Engineer: The target is the camphor resistance protein CrcB from Vibrio, with this sequence: MFKVATILLSASLCSLSASAEDSIIRLSSQHSVSKTADQFVTTIQEKGFNVFARVDHKANAEKVGMELRPTQVVIFGNPKVGTKLMQCSQEVAIDLPQKALIYEDKQGKTWIAYNNPMYLKDRHGMKGCDQVLAKINGVLNNLASQAASN

The starting design is a 71-residue minibinder: DNDPVALWFAGFQFGIDPDSAEARAIVRAMREFNARMEAEGKLHPYMSYEDQARYQRELDEYLEEVRRRRQ

This is the structural model for those sequences.
């Protein structure tokens, strides 16, 4: 009778798969929508981002006599970063500049959300910019986290 | 510590190493410029598109001058 040595090869399935099944990344915020958005804008200005627009969807809904929970969009970016992405796939331009969504849900909880860079990669078939996409992913998480917790 | 996001942007903007003394000097210069602009009411979260674009041009021009002086 052979004793089978049970060496379980722990298959390190270190999958660095860029599967972006979550198209939107969101974090909870300790603050109101207005304060989270103000802190986000201040944070990104301090870091050297361009702020192209702020859209207050609740204020716009009120102008037409409709109700909406607090909802703001901050449109921001950097032309050199955006151009790098568009060189990988020109069609990504339909999703640029980057946007942060700050909103209050039905439970009164505030969220800050943004497009997952890996979703953008998959949507637009982007090639040759994985390093810049990975950096943008870390940067967006850092910016959103600062706006949400300070 | 240093602001790694700001250093990354300085490095990307100017084609320099984000860990360099030059990148750190650019980030310091940007902070000083922004502090002055905030104190003068020219930098705040509720800027129009036109005011934001003007601020960005002035910042970019200033940082280029800072780089020229270091060369």
């Amino acid at each position: 009778m052979f004793k089978v040595a049970t060496i379980l090869l722990s298959a390190s399935l270190c999958s660095l798969s860029a599967s972006a099944e979550d198209s939107i990344i969101r974090l909870s915020s300790q603050h109101s929508v207005s304060k989270t958005a103000d802190q986000f804008v201040t944070t990104i200005q301090e870091k050297g981002f361009n702020v192209f627009a702020r859209v207050d969807h609740k204020a716009n809904a009120e102008k037409v006599g409709m109700e909406l929970r607090p909802t703001q969009v901050v449109i921001f970016g950097n032309p050199k970063v955006g151009t790098k992405l568009m060189q990988c796939s020109q069609e990504v331009a339909i999703d640029l500049p980057q946007k942060a969504l700050i909103y209050e849900d039905k439970q009164g909880k505030t969220w800050i959300a943004y497009n997952n860079p890996m979703y953008l990669k998959d949507r637009h078939g982007m090639k040759g910019c994985d390093q810049v996409l990975a950096k943008i992913n870390g940067v967006l998480n850092n910016l959103a986290s600062q706006a949400a917790s300070n | 510590d240093n602001d790694p996001v700001a250093l990354w942007f300085a490095g990307f903007q100017f084609g320099i190493d984000p860990d360099s003394a030059e990148a750190r000097a650019i980030v310091r210069a940007m902070r000083e410029f922004n502090a002055r602009m905030e104190a003068e009411g020219k930098l705040h979260p509720y800027m129009s598109y036109e005011d934001q674009a003007r601020y960005q041009r002035e910042l970019d021009e200033y940082l280029e001058e800072v780089r020229r002086r270091r060369q």

Where do they meet?

Analyst: The site includes a target helix carrying Asp38, Gln45, Glu46 and Lys47, the loop and strand from Gly48 to Arg54, and two more helical patches, around Val81 and Val139. The binder faces it with three helices and their adjoining loops. All structures and binding effects here are inferred by computation, not observed in experiments.

Engineer: In the binder, Ala6 only grazes target Lys47, while Met30 rests against it. Verdict on Ala6Asn/Met30Phe?

Analyst: Detrimental, by prediction, relative to the start. No reliable bound arrangement emerges. A rigid ring may fit poorly where methionine can bend, but either mutation could be responsible.

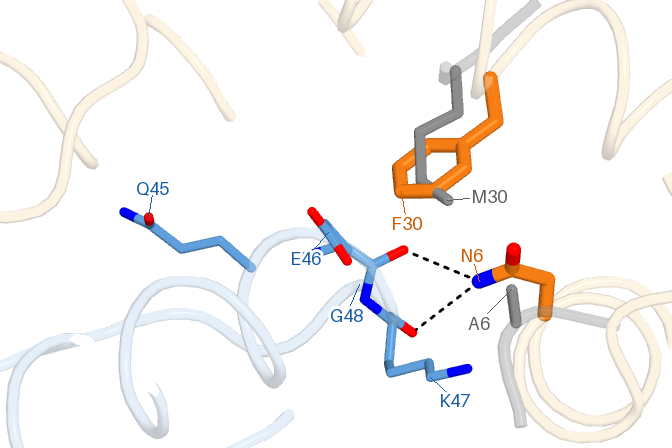
Ala6Asn/Met30Phe near target Glu46 and Lys47, with old side chains gray, new ones orange and target residues blue. Throughout, dashed lines are the polar contacts of just the one model drawn; the text counts only contacts that most of the models share.

Engineer: Binder Tyr49, in helix 3, lies against target Phe52. What's the verdict on Tyr49Trp?

Analyst: Neutral. Predicted binding is about the same, so the start stays. Tryptophan only brushes Phe52, suggesting that the larger ring finds no extra surface to cover.

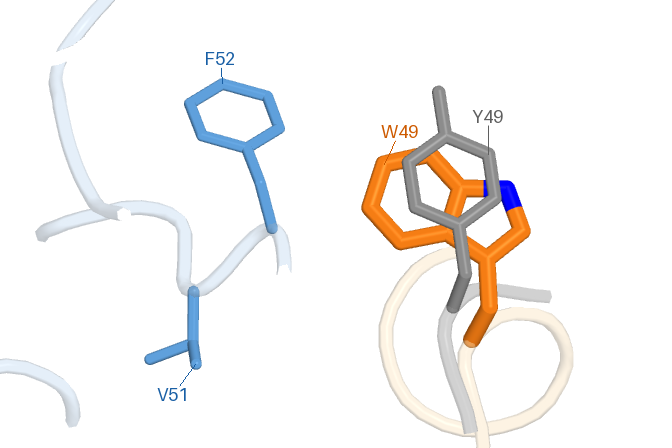
Tyr49Trp beside target Val51 and Phe52.

Engineer: Binder Gln13 has a backbone hydrogen bond with target Lys80, and binder Gln56 contacts target Asn50. Rate Gln13Tyr/Gln56Tyr as positive, negative or null for affinity.

Analyst: Negative, the predictions say. The binder's placement becomes uncertain. Bulky rings may crowd these polar contacts, though the two effects can't be separated.

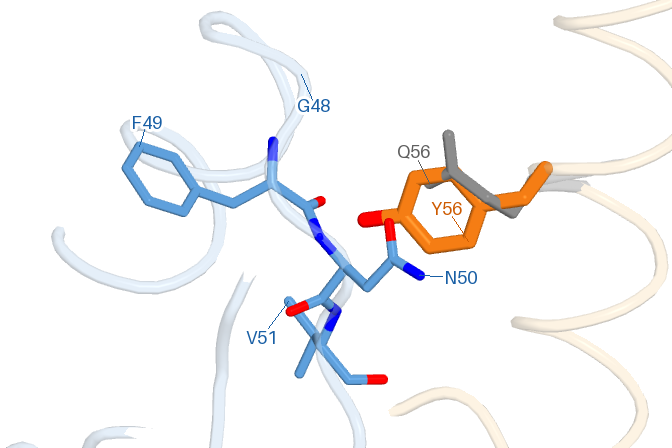
Gln56Tyr, laid onto the earlier design's pose, near target Phe49 and Asn50.

Engineer: Asp3, in the binder's opening loop, forms a salt bridge with target Lys47. Verdict on Asp3Gln?

Analyst: Detrimental to predicted binding. There is no dependable pose to inspect, but neutral glutamine cannot form a salt bridge, so the charge pair probably helps hold the binder in place.

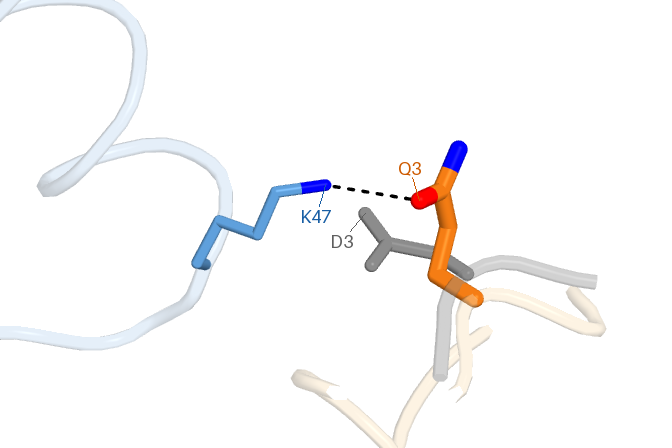
Asp3Gln beside target Lys47.

Engineer: Asp3Glu/Gln52Ile lengthens that partner of Lys47 and replaces binder Gln52, which hydrogen-bonds to target Gln45 and touches Val51. What's the verdict?

Analyst: Unfavourable, with weaker binding expected and no well-defined complex. Glutamate keeps the charge but may misplace it, and isoleucine's side chain cannot hydrogen-bond. Either could explain the loss.

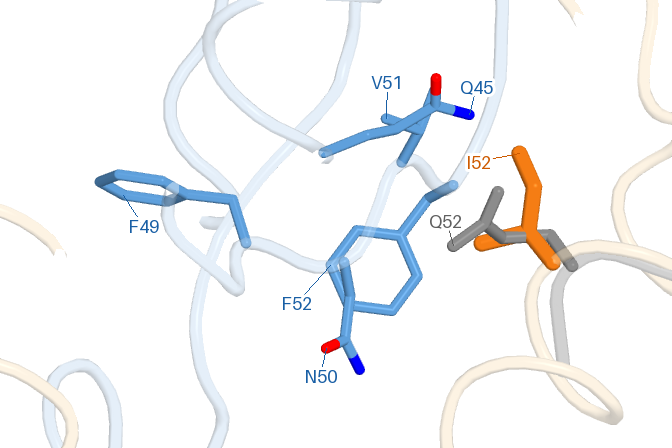
Gln52Ile, superimposed on the earlier design's pose, near target Gln45 and Val51.

Engineer: On binder helix 1, Trp8 contacts target Val81, Lys135 and Val139, while Phe12 contacts target Lys80, Val81 and Lys84. How does Trp8Tyr/Phe12Arg rate?

Analyst: Negative for computed affinity, with no trustworthy pose. The smaller ring may cover too little, or arginine may be repelled by the lysines. The start remains the best design so far.

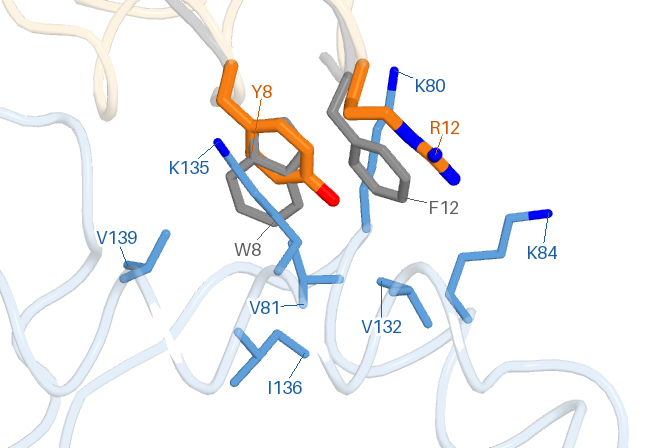
Trp8Tyr/Phe12Arg, laid onto the earlier design's pose, near target Val81, Lys84 and Val139.

Engineer: Binder loop residue Tyr46 leans on target Asp38 and hydrogen-bonds to it. Verdict on Tyr46His?

Analyst: Beneficial, with a large predicted gain, making this the best design so far. Histidine keeps both interactions, and binder Met30 now also touches target Gly48. The compact ring may let the loop sit more comfortably against the carboxylate, though the contacts hardly explain so large a gain.

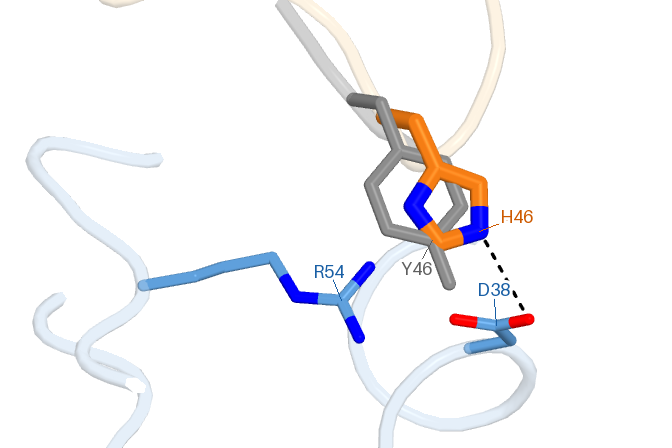
Tyr46His beside target Asp38 and Arg54.

Engineer: Next to the retained His46, binder Pro45 rests on target Asp38 and Val41 and has a backbone hydrogen bond with Arg54. What's the verdict on Pro45Asp?

Analyst: Unfavourable, with far weaker predicted binding. No clear docking arrangement appears. Aspartate probably loosens a loop that proline stiffens, while bringing negative charge close to target Asp38.

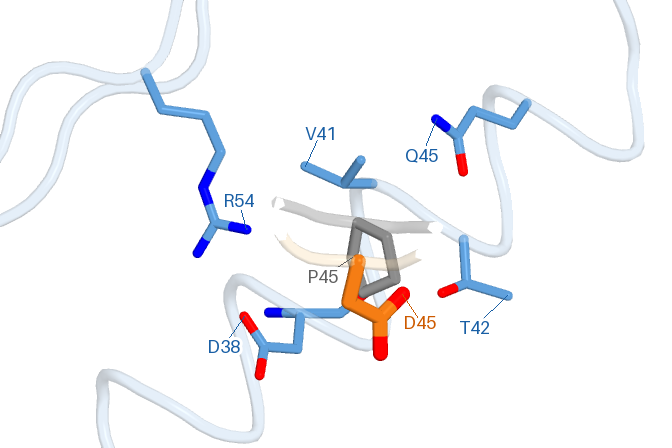
Pro45Asp, overlaid on the earlier design's pose, near target Asp38, Val41 and Arg54.

Engineer: Binder Asp3 still pairs with target Lys47, and binder Phe9 covers target Gly48, Phe49 and Asn78. Rate Asp3Tyr/Phe9Gln for affinity.

Analyst: Strongly negative, as modelled. Tyr3 makes no lasting contact, whereas Gln9 keeps the old neighbours and hydrogen-bonds to the Gly48 backbone. Binder Asn2 and Val5 gain contacts, but binder Gln13 loses a hydrogen bond to target Asn78. Losing the salt bridge or the aromatic ring could outweigh the gains.

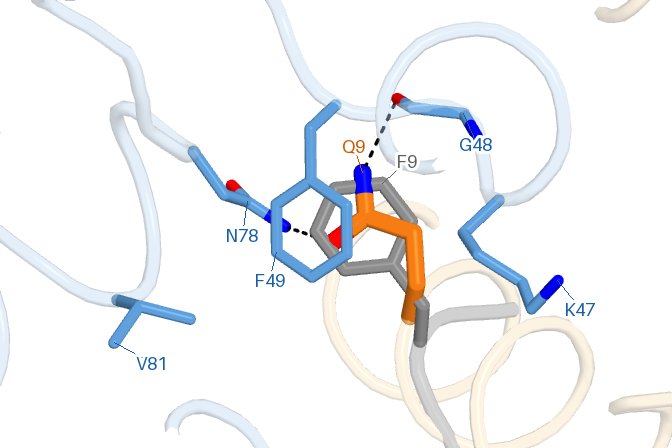
Phe9Gln among target Gly48, Phe49 and Asn78.

Engineer: On binder helix 2, Met30 touches target Lys47 and Gly48, and Glu38 sits near the like charge of target Glu46. Verdict on Met30Arg/Glu38Arg?

Analyst: Beneficial in the predictions, so both join His46 in the best design so far. Arg30 keeps the packing and hydrogen-bonds to the Lys47 backbone, while Arg38 forms a salt bridge with Glu46. Turning repulsion into attraction plausibly helps, though neither mutation is isolated. Binder Gln13 loses its bond to target Asn78 here too, so that bond seems dispensable.

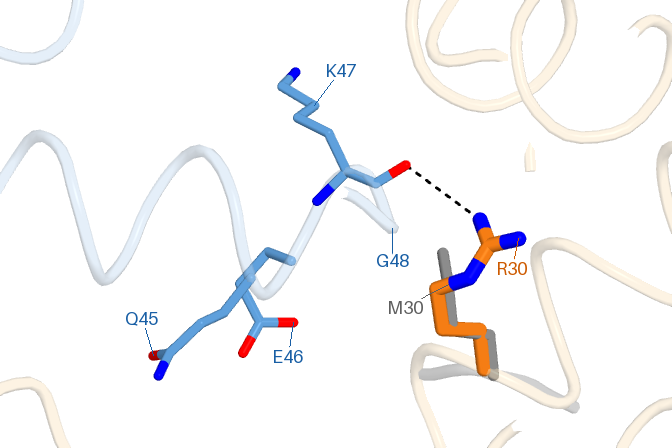
Met30Arg near target Glu46, Lys47 and Gly48.

Engineer: Binder Asp3 now both pairs with and lies against target Lys47, while binder Phe14 skims target Lys80. What's the verdict on Asp3Leu/Phe14Tyr?

Analyst: Unfavourable, with much weaker binding expected. Leu3 finds no stable partner, and Tyr14 remains marginal. Binder Trp8 loses its packing with target Val139, and hydrogen bonds from binder Asn34 and Gln56 disappear. The missing salt bridge is the likelier cause, given Asp3Gln.

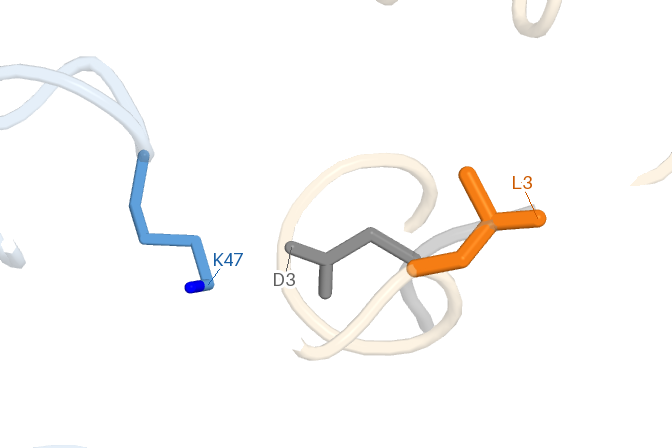
Asp3Leu beside target Lys47.

Engineer: In the best design so far, Trp8 lies across target Lys135 and Val139. Is Trp8Tyr alone positive, negative or null?

Analyst: Negative for predicted affinity. Tyrosine keeps Lys135 but loses Val139, and binder Asp3 loses its packing against target Lys47. Spanning this patch seems to take tryptophan's double ring.

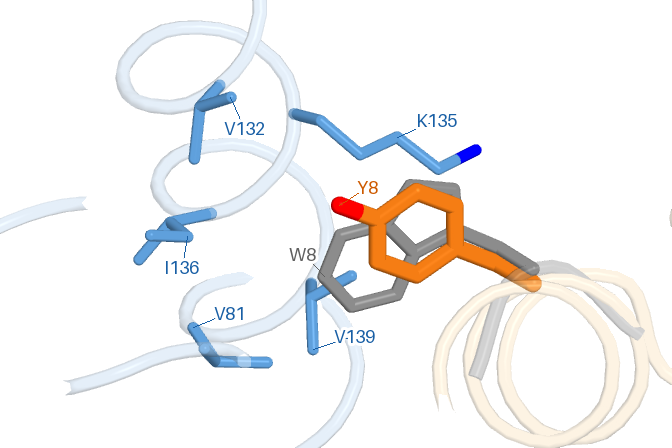
Trp8Tyr near target Val81, Lys135 and Val139.

Engineer: Binder Pro45 still meets target Asp38, Val41 and Arg54, and binder Gln56 touches and hydrogen-bonds to target Asn50. Verdict on Pro45Asp/Gln56His?

Analyst: Detrimental, as computed. Both new residues keep the old contacts, but Asp45 sits near the like charge of target Asp38. Binder His46 leaves Asp38 for target Arg54, and binder Gln52 loses its bond to target Gln45, although binder Asn34 gains contact with target Glu46. Repulsion disturbing the loop would fit both designs containing Asp45.

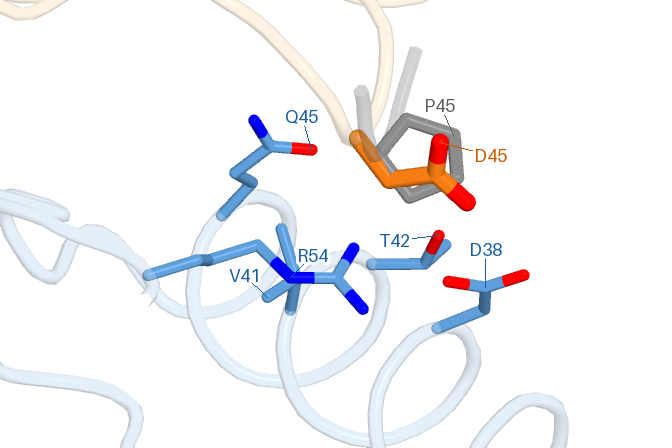
Pro45Asp near target Asp38, Val41 and Arg54.

Engineer: Binder His46 touches and hydrogen-bonds to target Asp38, while binder Tyr49 now hardly reaches target Phe52. What's the verdict on His46Phe/Tyr49Thr?

Analyst: Unfavourable, with weaker modelled binding. The new phenylalanine rests on Asp38 without a hydrogen bond, and the threonine stays peripheral. The lost bond is the likelier cause, though the mutations come together.

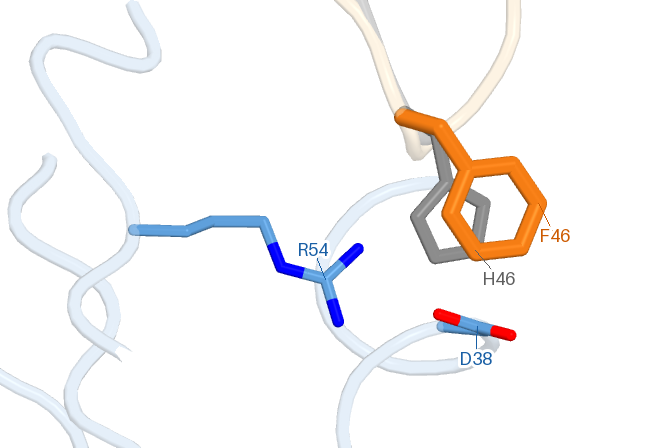
His46Phe beside target Asp38 and Arg54.

Engineer: Binder Phe12 sits against target Lys80, Val81 and Lys84, and binder Tyr49 still grazes target Phe52. Rate Phe12Glu/Tyr49Gln for affinity.

Analyst: Positive, by prediction, and both mutations enter the best design so far. Glu12 keeps the Val81 contact and forms a salt bridge with Lys84, while Gln49 only brushes target Phe52 and Ala53. An acid plausibly suits this lysine-rich patch, consistent with the poor showing of the Arg12 design, but its contribution isn't isolated.

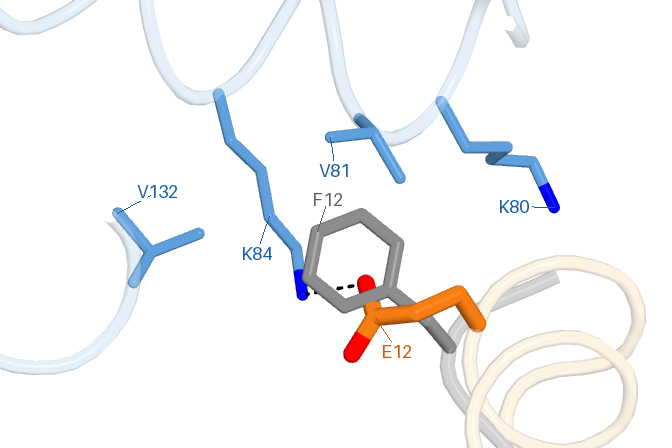
Phe12Glu among target Lys80, Val81 and Lys84.

Engineer: In that design, Trp8 covers target Val81, Lys135 and Val139. Verdict on Trp8Gln?

Analyst: Detrimental, with a large predicted loss. Glutamine scarcely reaches Lys135 and Val139, and binder Glu12 loses contact with Val81. As with tyrosine, a smaller, more polar side chain probably leaves nonpolar surface uncovered.

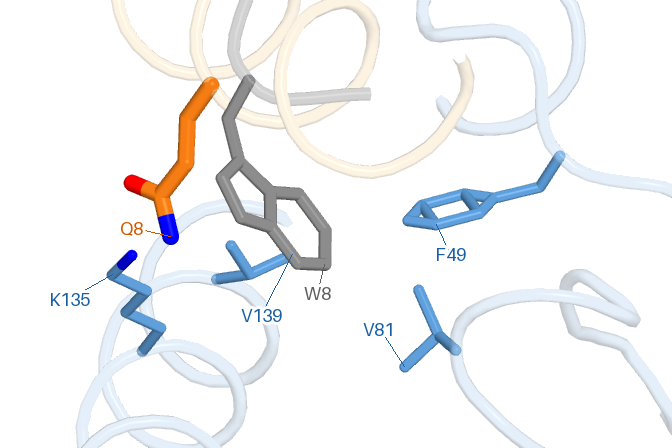
Trp8Gln near target Val81, Lys135 and Val139.

Engineer: Binder Val5 nestles among target Lys47, Val139 and Asn142, and binder Arg38 pairs with target Glu46. What's the verdict on Val5Arg/Arg38Thr?

Analyst: Unfavourable, with far weaker binding predicted. The binder has no reliable placement. Arginine may crowd valine's spot and repel Lys47, while threonine gives up the salt bridge; their shares are unknown.

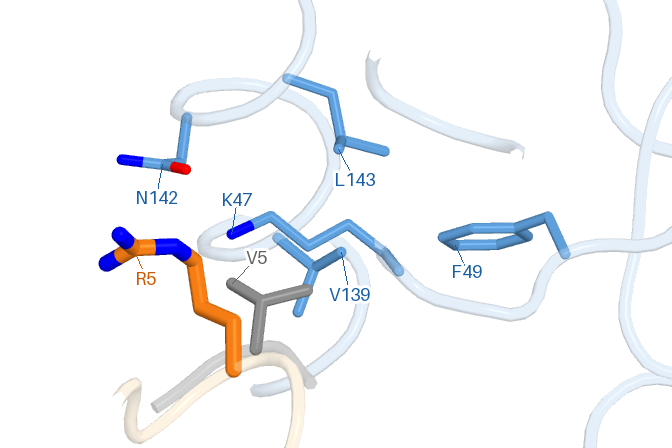
Val5Arg among target Lys47, Val139 and Asn142.

Engineer: Which design is best overall?

Analyst: The one carrying Phe12Glu/Met30Arg/Glu38Arg/Tyr46His/Tyr49Gln. It is predicted to bind far better than the start, with a confidently modelled interface. Its sequence is: DNDPVALWFAGEQFGIDPDSAEARAIVRARREFNARMRAEGKLHPHMSQEDQARYQRELDEYLEEVRRRRQ

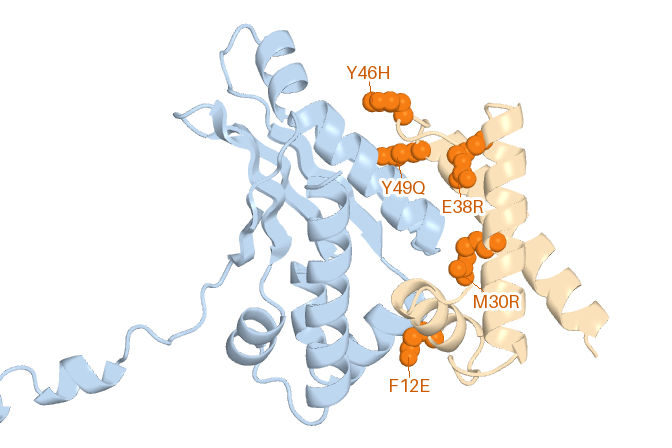
The final complex, with the target pale blue, the binder pale orange and side chains that differ from the start as orange spheres.

Engineer: What does this target want from a binder?

Analyst: The predictions favour nonpolar packing flanked by complementary charges. On binder helix 1, they favour the broad ring of Trp8 over target Val81, Lys135 and Val139. Small Val5 and aromatic Phe9 also seem worth keeping, though that rests on paired mutations.

For charge, they favour binder Asp3 opposite target Lys47. Paired mutations also support an acid at binder position 12 for target Lys84, and arginines at 30 and 38 for the target's Lys47 backbone and Glu46. In the binder's loop, they favour rigid Pro45 followed by histidine, a compact hydrogen-bonding partner for target Asp38. Binder glutamines 13, 52 and 56 remain as supporting contacts, while position 49 appears to contribute little.

They argue against shrinking Trp8, removing the charge at position 3, giving up the hydrogen bond at 46, or placing like charges beside the target's acids and lysines.